Redesigning a nanobody against the CRISPR-associated protein Cas2, one trial at a time

Target, CRISPR-associated endoribonuclease Cas2 (possibly one domain of it): MFVLVTYDVNITSPLGQNRLRQVAKTCLNYGKRVQNSVFECVLTEAQFVLLKDKLSEIISQSDDSICFYKLGNNWKRHVERIGKDTSVDVTDVLIL

Starting binder, a 112-residue nanobody: EVQLVESGGGLVQAGGSLRLSCVASGINLANRMLAWYRQPPGNERDWVATILGSLKFYADSVKGRFTVSRDNAKNTLYLQMNSLEPEDTATYYCWDYDNNIWGQGTLVTVSS

Structure prediction before any mutation:
């Protein structure tokens, strides 16, 4: 599966810089860095579950957010988000 | 209300070129993650291309032939399609990842 990972973090503090370094290190196990806080990953579903779990442990749930954009076909949900402002996809609820 | 309106579809001969437009209202397309999908007759929607800022991603079947771009001043997403083939015949949709909203689509027919 092809996943684009975007990380929203405040890097004006050493703690945010350290979290970005750790997120980058984790994502680079499965792909490449395409911008400072944007990563391109190619992984299995099992590896994706592991990646989400690892990143959830690294980030500040109150200050940071990560979005997972599933590129390609056959996704029931194309976007998954963890951290700050985590919510259910409104369109999933409003599909009528 | 957020709306996406595709245009620029039509009939074109194999080997030809076409540029599709997707005009947004109710949202600003700048710095959003946007995609083109297509639905061939009688088939499921297939991913074509995605844009995020200056980053562009393409399905293997269109790589080198199609180019996605965005004009922030016109709040418009584009798909430039070159070297069109009959297999490119489909209804083309633009899509915003965060809003999960599809427009009406624009039909592209490629004749051999």
């Amino acid at each position: 599966m092809f996943v684009l990972v975007t990380y929203d973090v405040n890097i004006t503090s050493p703690l945010g810089q350290n979290r970005l370094r750790q997120v980058a290190k984790t994502c680079l196990n499965y792909g490449k860095r395409v911008q400072n806080s944007v990563f391109e990953c190619v992984l299995t579903e099992a590896q994706f579950v592991l990646l989400k779990d690892k990143l959830s442990e690294i980030i500040s749930q109150s200050d940071d957010s990560i979005c997972f954009y599933k590129l390609g076909n056959n996704w029931k949900r194309h976007v998954e988000r963890i951290g700050k402002d985590t919510s259910v996809d409104v369109t999933d609820v409003l599909i009528l | 209300e957020v709306q996406l309106v595709e245009s620029g579809g039509g009939l074109v001969q194999a080997g030809g070129s076409l540029r599709l437009s997707c005009v947004a209202s109710g949202i600003n397309l700048a710095n959003r993650m946007l995609a083109w999908y297509r639905q061939p007759p009688g088939n499921e929607r297939d991913w074509v291309a995605t844009i995020l800022g200056s980053l562009k991603f393409y399905a293997d079947s269109v790589k080198g032939r199609f180019t996605v771009s965005r004009d922030n001043a016109k709040n418009t997403l584009y798909l430039q399609m070159n070297s069109l083939e009959p297999e490119d015949t489909a209804t083309y949709y633009c899509w915003d990842y965060d809003n999960n909203i599809w427009g009406q689509g624009t039909l592209v027919t490629v004749s051999s």

Cas2 works with Cas1 when bacteria and archaea store fragments of foreign DNA in their CRISPR arrays. Both chains are numbered sequentially as shown, so the nanobody numbers are not those of a standard antibody scheme. The structures and binding verdicts here are all computed predictions; nothing has been measured at the bench.

The modelled site on Cas2 has two characters. One part is greasy: Phe2, Leu4 and Val34 on strands, with Leu71 on a neighboring loop. The other is more polar and mixed, with Tyr69, His78, Val79 and the positively charged Arg81. Glu40 adds a negative charge beside the greasy part.

In the starting model, the binder's CDR2 covers the greasy part through Phe57 and Leu55, while Met33 of CDR1 packs on Leu4, Tyr69 and Leu71. In CDR3, Trp95 and Tyr97 cover His78 and its neighbors, and Asp98 forms a salt bridge with Arg81. The framework helps too: the Tyr37 side chain hydrogen-bonds to the backbone of the target's Gly72, and the Trp47 backbone hydrogen-bonds to Asn73.

Each trial below changes the parent sequence, meaning the best design so far. A replacement is carried forward only if the prediction improves.

1. Trial 1 pairs Leu52Asn with Phe57Glu, and the pair is predicted to render the binder less potent at binding the target. Both residues sit in CDR2. Leu52 only grazes the target's Leu4 and Thr6, whereas Phe57 packs on Phe2, Leu4 and Leu71. With both changed, the model no longer places the binder reliably. A likely reason is that a charged glutamate is a poor substitute for an aromatic ring against greasy residues. The parent sequence stays as it was.

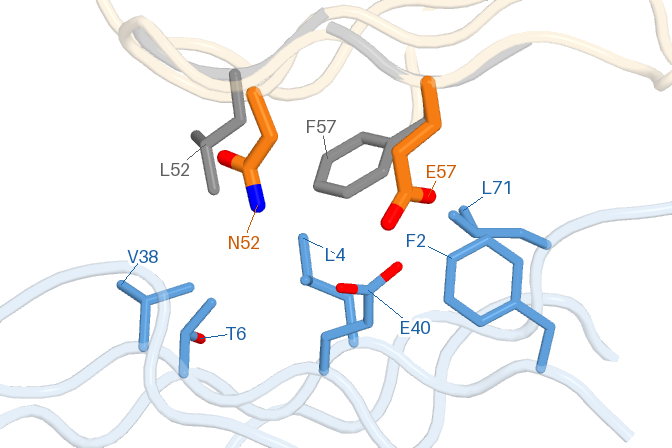
Leu52Asn and Phe57Glu laid onto the earlier pose, near target residues Phe2, Leu4 and Leu71; old side chains are gray, new ones orange and the target's residues blue. The close-ups each come from a single predicted structure, whose polar contacts are dashed; the text follows the consensus of the predictions, so the two can differ.

2. Trial 2 pairs Thr50Met with Phe57Ile, and I'd call the pair a loser for binding the target, as predicted. Thr50, in CDR2, packs on the target's Leu71, next to the patch that Phe57 covers. Neither new side chain gets a dependable position. Isoleucine is greasy but has no aromatic ring, which may matter here, though the methionine could equally be at fault. Neither replacement is kept.

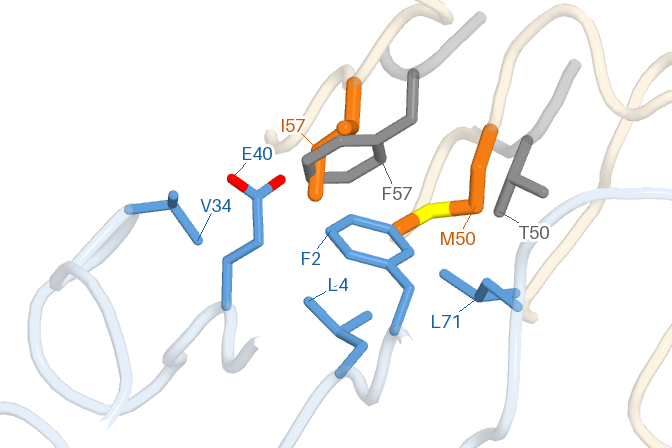
Thr50Met and Phe57Ile, shown with target residues Phe2, Leu4, Val34, Glu40 and Leu71.

3. Trial 3 pairs Phe57Asn with Tyr97Arg, and the predicted binding change is a decrease. This trial alters both halves of the interface. Phe57 covers the greasy patch, while Tyr97 in CDR3 packs on the target's Tyr69, Leu71, His78 and Val79. The variant's binding mode is left unresolved. Asparagine is small and polar, and arginine brings a positive charge toward a region that already holds Arg81, so either could plausibly hurt. The parent sequence is unchanged.

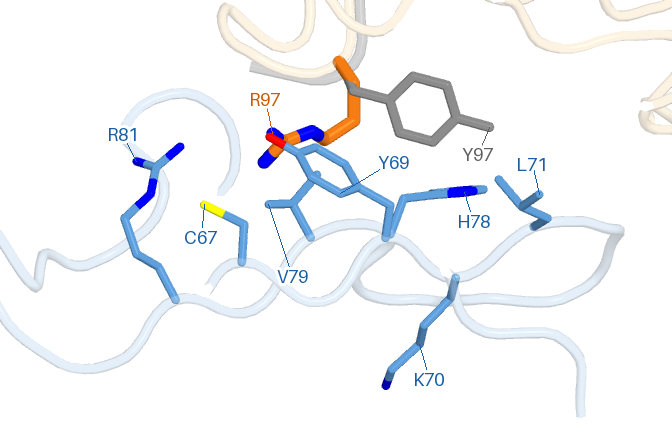
Tyr97Arg laid onto the earlier pose, near target residues Tyr69, Leu71, His78, Val79 and Arg81.

4. Trial 4 tries Phe57Glu alone; binding to the target drops, per the model. The old ring's packing on Phe2, Leu4 and Leu71 has no reliable replacement. With Leu52 left intact, this trial shows that the glutamate is enough by itself to bring a predicted loss. The probable cause is a negative charge set against greasy residues, with the target's own negative Glu40 close by. Phe57 stays.

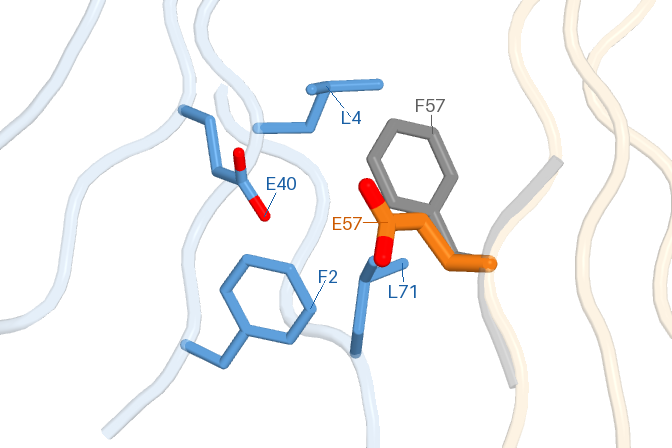
Phe57Glu laid onto the earlier pose, near target residues Phe2, Leu4, Glu40 and Leu71.

5. Trial 5 is Leu55Pro, which, compared with the parent sequence, is predicted to reduce affinity for the target. Leu55 lies in CDR2 and packs on the target's Val34 and Gln35. The model cannot settle the proline variant against the site. Proline is smaller than leucine and restricts the backbone, so it may both shrink the greasy contact and disturb the loop. Leu55 stays.

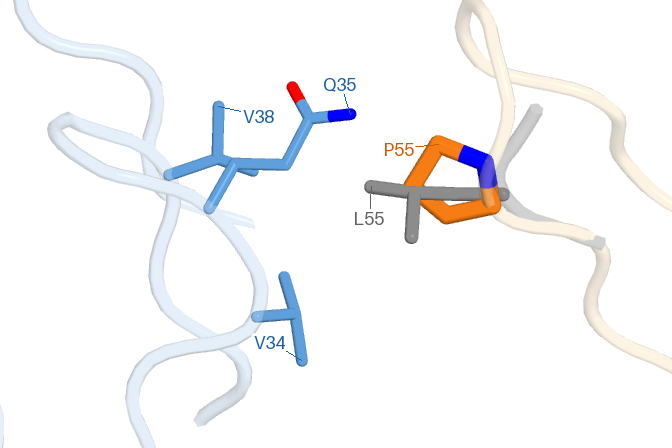
Leu55Pro laid onto the earlier pose, near target residues Val34, Gln35 and Val38.

6. Trial 6 is Met33Tyr, predicted to render the binder less potent at binding the target. Met33 is the main CDR1 contact, packing on the target's Leu4, Tyr69 and Leu71. Once tyrosine replaces it, no credible arrangement emerges. Tyrosine is bulkier and more rigid than methionine, so it may not fit the space that the flexible side chain fills. Met33 stays.

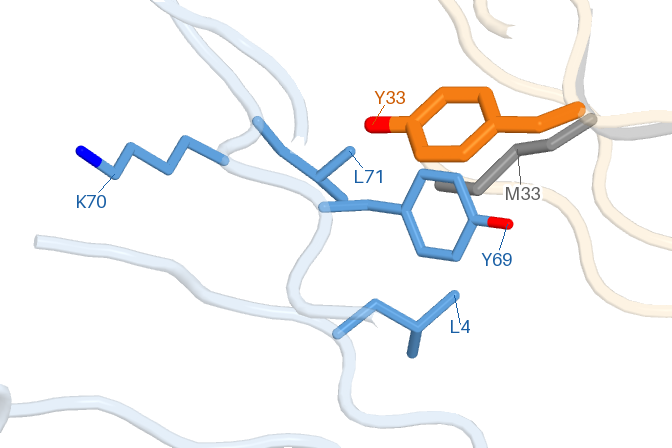
Met33Tyr laid onto the earlier pose, near target residues Leu4, Tyr69, Lys70 and Leu71.

7. Trial 7 pairs Phe57Arg with Asn99Tyr, and I'd call the pair a predicted loser for binding the target. Asn99, in CDR3, has no steady contact with the target, so the parent sequence has more to lose at Phe57. The model gives neither new residue a trustworthy placement. Arginine might in principle pair with the target's Glu40, but it gives up the aromatic packing on Phe2, Leu4 and Leu71. The tyrosine's share is unknown, and neither replacement is kept.

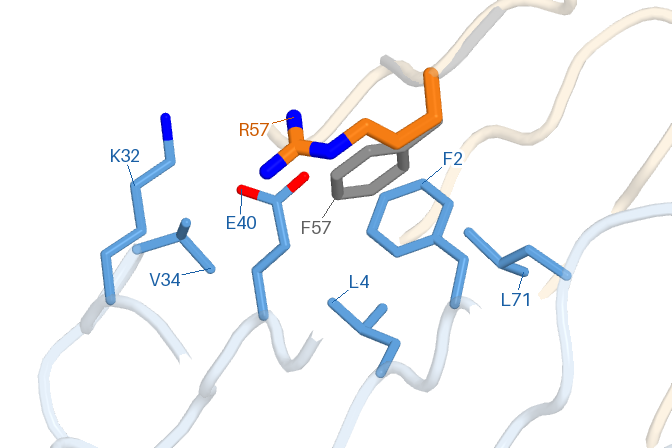
Phe57Arg laid onto the earlier pose, near target residues Phe2, Leu4, Lys32, Glu40 and Leu71.

8. Trial 8 pairs Ser54Asn with Asn100Asp, and the predicted binding change is a decrease. Ser54, in CDR2, makes only marginal contact with the target's Gln35; Asn100, in CDR3, packs on Thr91. Both positions become uncertain in the variant. The old contacts are modest and do not show which replacement does the harm. The parent sequence stays as it was.

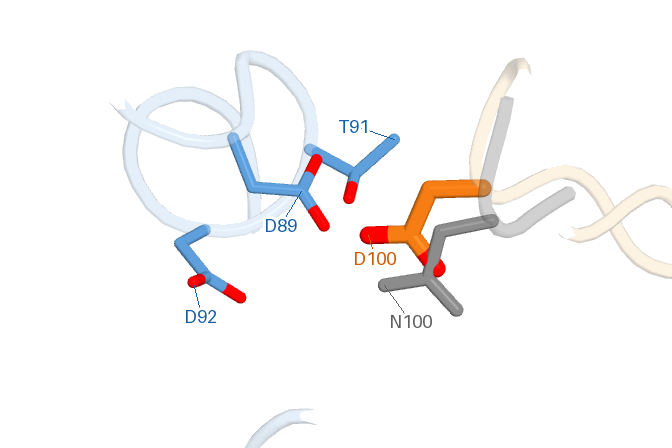
Asn100Asp laid onto the earlier pose, near target residues Asp89, Thr91 and Asp92.

9. Trial 9 tries Gly26Asn with Phe57Tyr; binding to the target rises, per the model. Tyr57 keeps the packing on Phe2, Leu4 and Leu71, and adds both packing and a hydrogen bond to Glu40. Asn26, in CDR1, merely brushes Val93. Elsewhere, the binder's Asp98 gains contacts with Tyr69 and a backbone hydrogen bond to Arg81. Tyrosine probably suits this spot because it stays aromatic while offering a polar group to Glu40, though the two replacements were not separated. Both are carried forward.

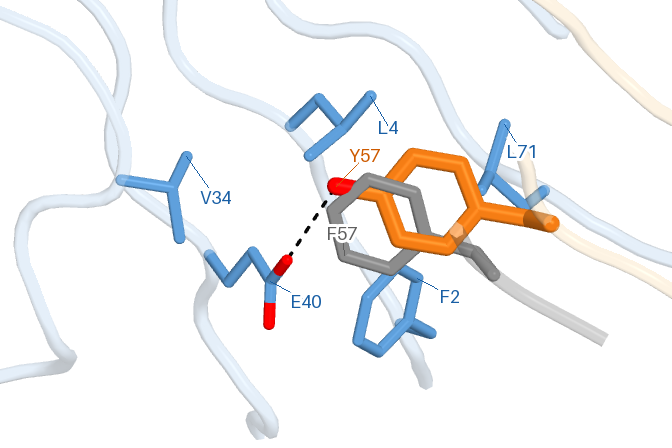
Phe57Tyr, shown with target residues Phe2, Leu4, Val34, Glu40 and Leu71.

10. Trial 10 pairs Ser54Thr with Tyr97Val, which, compared with the parent sequence, is predicted to reduce affinity for the target by a large margin. In the new parent, Ser54 hydrogen-bonds to the target's Gln35, and Tyr97 still packs on Tyr69, Leu71, His78 and Val79. The model finds no convincing home for either new side chain. Valine is much smaller than tyrosine and lacks its ring, so lost coverage is a reasonable suspicion, but Ser54Thr may contribute. Neither is kept.

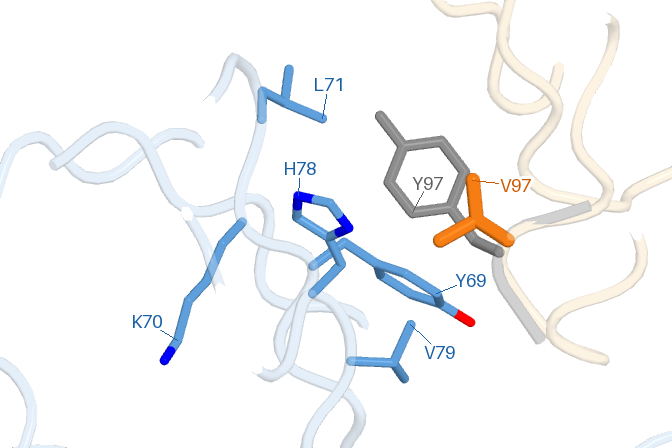
Tyr97Val laid onto the earlier pose, near target residues Tyr69, Leu71, His78 and Val79.

11. Trial 11 is Asn100Glu, predicted to render the binder more potent at binding the target. In the parent sequence, Asn100 has no steady contact. Glu100 forms a salt bridge with the target's Arg81, a natural match of opposite charges. The hydrogen bond from Ser54 to Gln35 disappears from the model, evidently an affordable loss. As a single replacement, this gain belongs to the glutamate, which is carried forward.

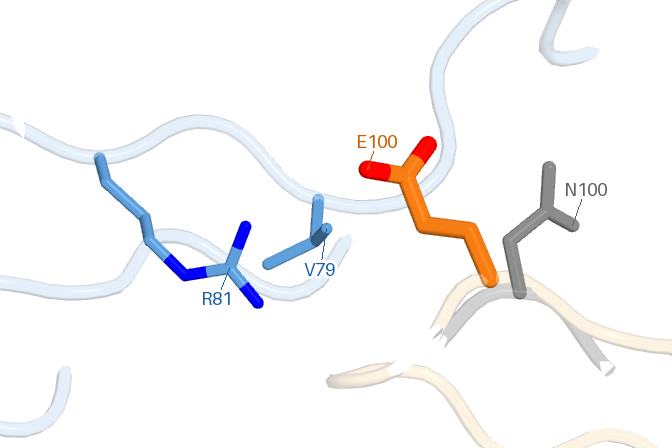
Asn100Glu, shown with target residues Val79 and Arg81.

12. Trial 12 pairs Met33Tyr with Tyr97Phe, and I'd call the pair a clear loser for binding the target, with a large predicted drop. In the current parent, Met33 packs on the target's Leu4 and Tyr69, and Tyr97 on Tyr69 and His78. The variant has no pose worth trusting. Met33Tyr also fared worse alone in trial 6, so its bulk may again be a problem; the effect of the phenylalanine cannot be separated here. The parent sequence is unchanged.

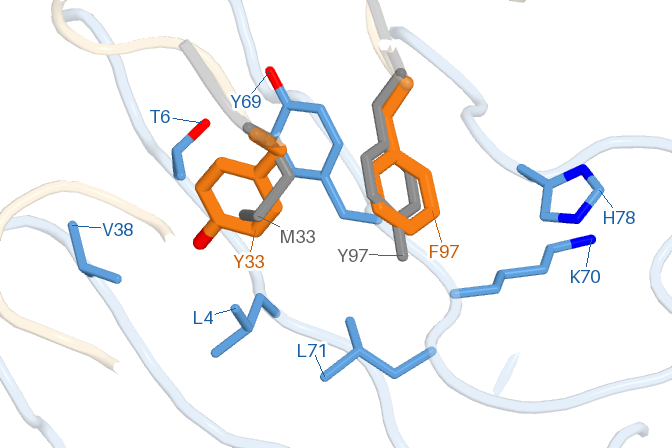
Met33Tyr and Tyr97Phe laid onto the earlier pose, near target residues Leu4, Tyr69, Leu71 and His78.

13. Trial 13 pairs Tyr97Phe with Asp98Asn, and the predicted binding change is a decrease. This time the model does place the new residues. Phe97 still packs on the target's Tyr69 and His78, and adds Val79. Asn98 keeps its hydrogen bond to Tyr69 and its backbone hydrogen bond to Arg81, but loses the salt bridge with Arg81 and the packing on Tyr69. These mixed changes do not clearly explain the result, and the trial cannot assign blame. Neither replacement is kept.

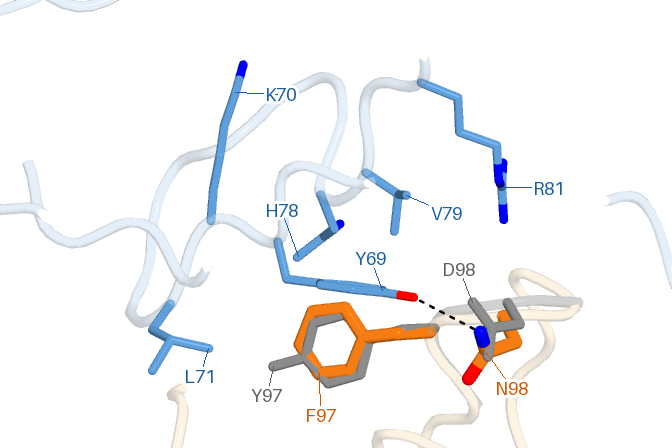
Tyr97Phe and Asp98Asn, with the old binder laid onto the new pose, near target residues Tyr69, His78, Val79 and Arg81.

14. Trial 14 tries Met33Arg with Trp95Thr; binding to the target drops sharply, per the model. Met33 packs on the target's Leu4 and Tyr69, while Trp95, in CDR3, packs on His78. Neither replacement is positioned with any confidence. Arginine puts a charge where a greasy side chain sat, and threonine is far smaller than tryptophan, so both are plausible causes. The parent sequence stays.

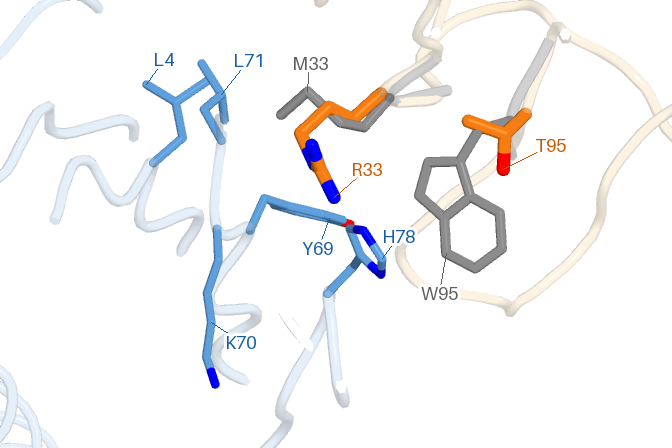
Met33Arg and Trp95Thr laid onto the earlier pose, near target residues Leu4, Tyr69, Leu71 and His78.

15. Trial 15 is Tyr97Met, which, compared with the parent sequence, is predicted to reduce affinity for the target by a large margin. The tyrosine's packing on Tyr69 and His78 is not reliably recovered. Methionine is greasy and fairly long, but it has neither a ring nor a hydroxyl, and that difference may be what counts. Because nothing else changes, the predicted loss belongs to this position. Tyr97 stays.

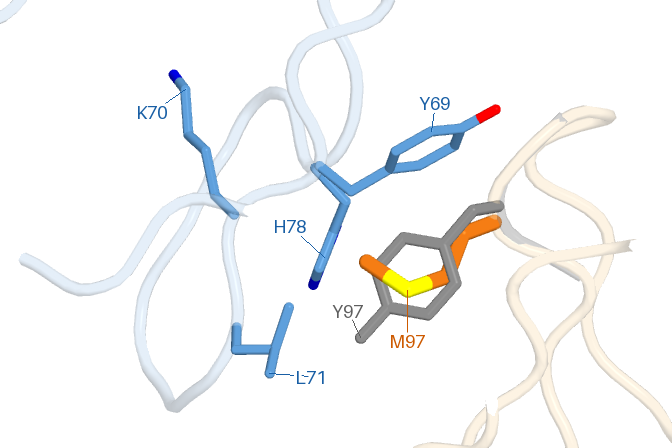
Tyr97Met laid onto the earlier pose, near target residues Tyr69, Lys70, Leu71 and His78.

16. Trial 16 is Tyr57Arg, predicted to render the binder far less potent at binding the target. Tyr57 packs on the target's Phe2, Leu4, Glu40 and Leu71, and hydrogen-bonds to Glu40. The arginine variant leaves the model without a firm answer. Its positive charge could suit Glu40, but probably does not make up for losing an aromatic ring over the greasy residues. Tyr57 stays.

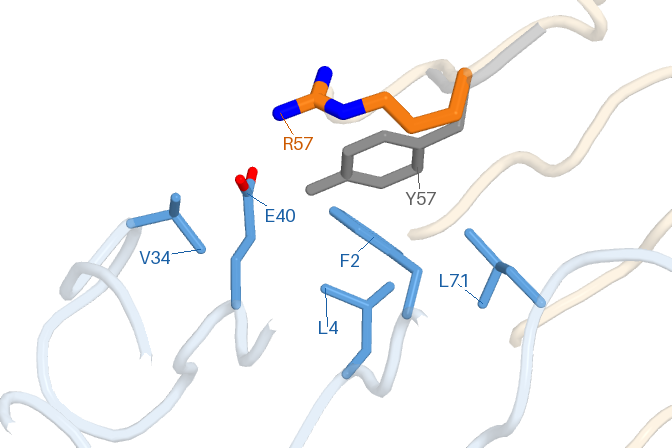
Tyr57Arg laid onto the earlier pose, near target residues Phe2, Leu4, Glu40 and Leu71.

17. Trial 17 pairs Leu55Ile with Asp98Thr, and I'd call the pair a predicted loser for binding the target. Ile55 still packs on the target's Val34 and also reaches Gln35. Thr98 keeps the backbone hydrogen bond to Arg81 and touches Val88, but loses the salt bridge with Arg81 and every contact with Tyr69. The lost hydrogen bond to Tyr69 is one likely contributor, although the trial does not isolate it. Neither replacement is kept.

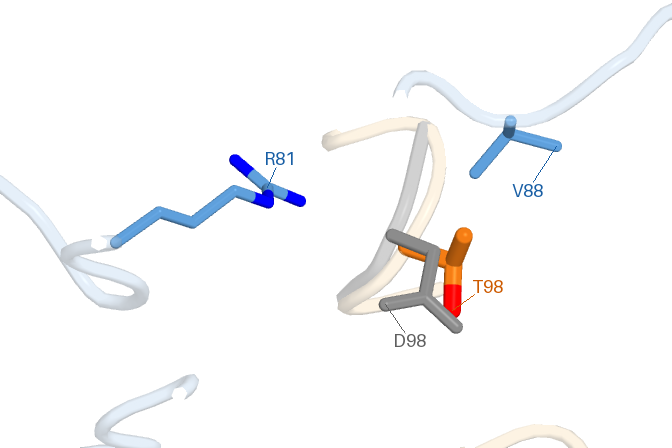
Asp98Thr, with the old binder laid onto the new pose, near target residues Arg81 and Val88.

18. Trial 18 pairs Met33Val with Asp98Asn, and the predicted binding change is an increase. Val33 is smaller and packs only on the target's Tyr69, giving up Leu4. Asn98 keeps its hydrogen bond to Tyr69 and its backbone hydrogen bond to Arg81, but no longer has a salt bridge. On contacts alone, a gain is not obvious. Perhaps Asp98's charge is dispensable while Glu100 still pairs with Arg81. The two replacements were not tested apart, and both are carried forward.

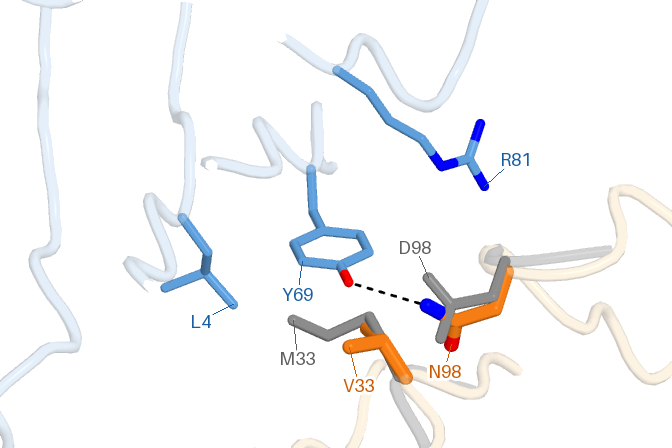
Met33Val and Asp98Asn, shown with target residues Leu4, Tyr69 and Arg81.

19. Trial 19 tries Thr50Arg with Tyr57Arg; binding to the target drops sharply, per the model. Thr50 packs on the target's Leu71, and Tyr57 holds the greasy patch and Glu40. No dependable pose comes back. Tyr57Arg was already enough for a large predicted loss in trial 16, so the effect of Thr50Arg remains unknown. A second positive charge near the target's Lys70 seems unlikely to help. The parent sequence stands.

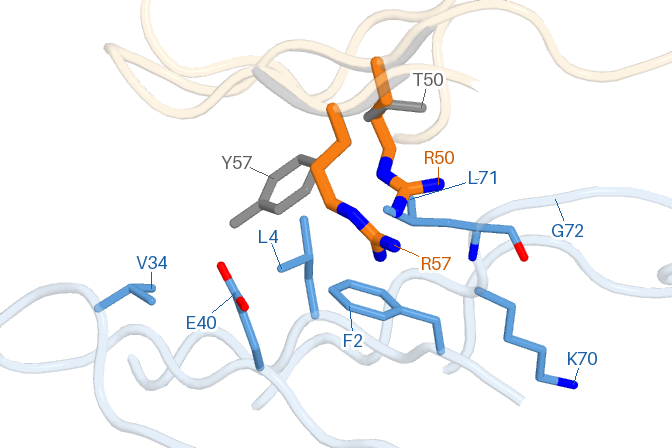
Thr50Arg and Tyr57Arg laid onto the earlier pose, near target residues Phe2, Leu4, Glu40, Lys70 and Leu71.

The overall best is therefore the design from trial 18, which carries Asn26, Val33, Tyr57, Asn98 and Glu100. It is predicted to bind far better than the starting nanobody, with moderate confidence in its modelled interface.

Final binder sequence: EVQLVESGGGLVQAGGSLRLSCVASNINLANRVLAWYRQPPGNERDWVATILGSLKYYADSVKGRFTVSRDNAKNTLYLQMNSLEPEDTATYYCWDYNNEIWGQGTLVTVSS

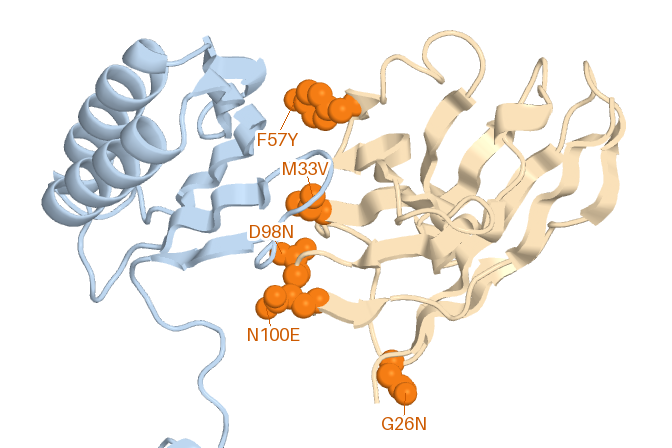
The whole final complex, with the target pale blue, the binder pale orange, and the side chains that differ from the start as orange spheres.

What does this target want from a binder? The predictions favor an aromatic side chain at position 57, over Phe2, Leu4 and Leu71. Tyrosine looks best because it can also hydrogen-bond to Glu40, although its gain came alongside Gly26Asn. Glutamate and arginine each fail there alone, and asparagine and isoleucine fail in pairs.

Position 97 favors tyrosine against Tyr69 and His78. Methionine fails alone, and arginine, valine and phenylalanine all fail in company. Position 100 favors glutamate, whose salt bridge with Arg81 accompanies a gain that is its own. Aspartate, which is shorter, did not help there, but it was tried in an earlier parent and beside Ser54Asn.

Position 98 seems to need a hydrogen bond to Tyr69 more than a negative charge: asparagine keeps that bond and appears in the best design, though it also appears in a losing pair. Position 33 tolerates a small greasy valine, at least beside Asn98, while tyrosine is disfavored and arginine suspect. Leucine at 55 is worth keeping, since proline fails there; isoleucine is unresolved. Trp95 and Thr50 are also sensible to keep, though their replacements were tested only in pairs.

In short, the predictions favor aromatic cover over the greasy patch, tyrosine beside His78, and a negative charge that reaches Arg81. They advise against placing charge on the greasy patch or trimming the aromatic residues that cover the site.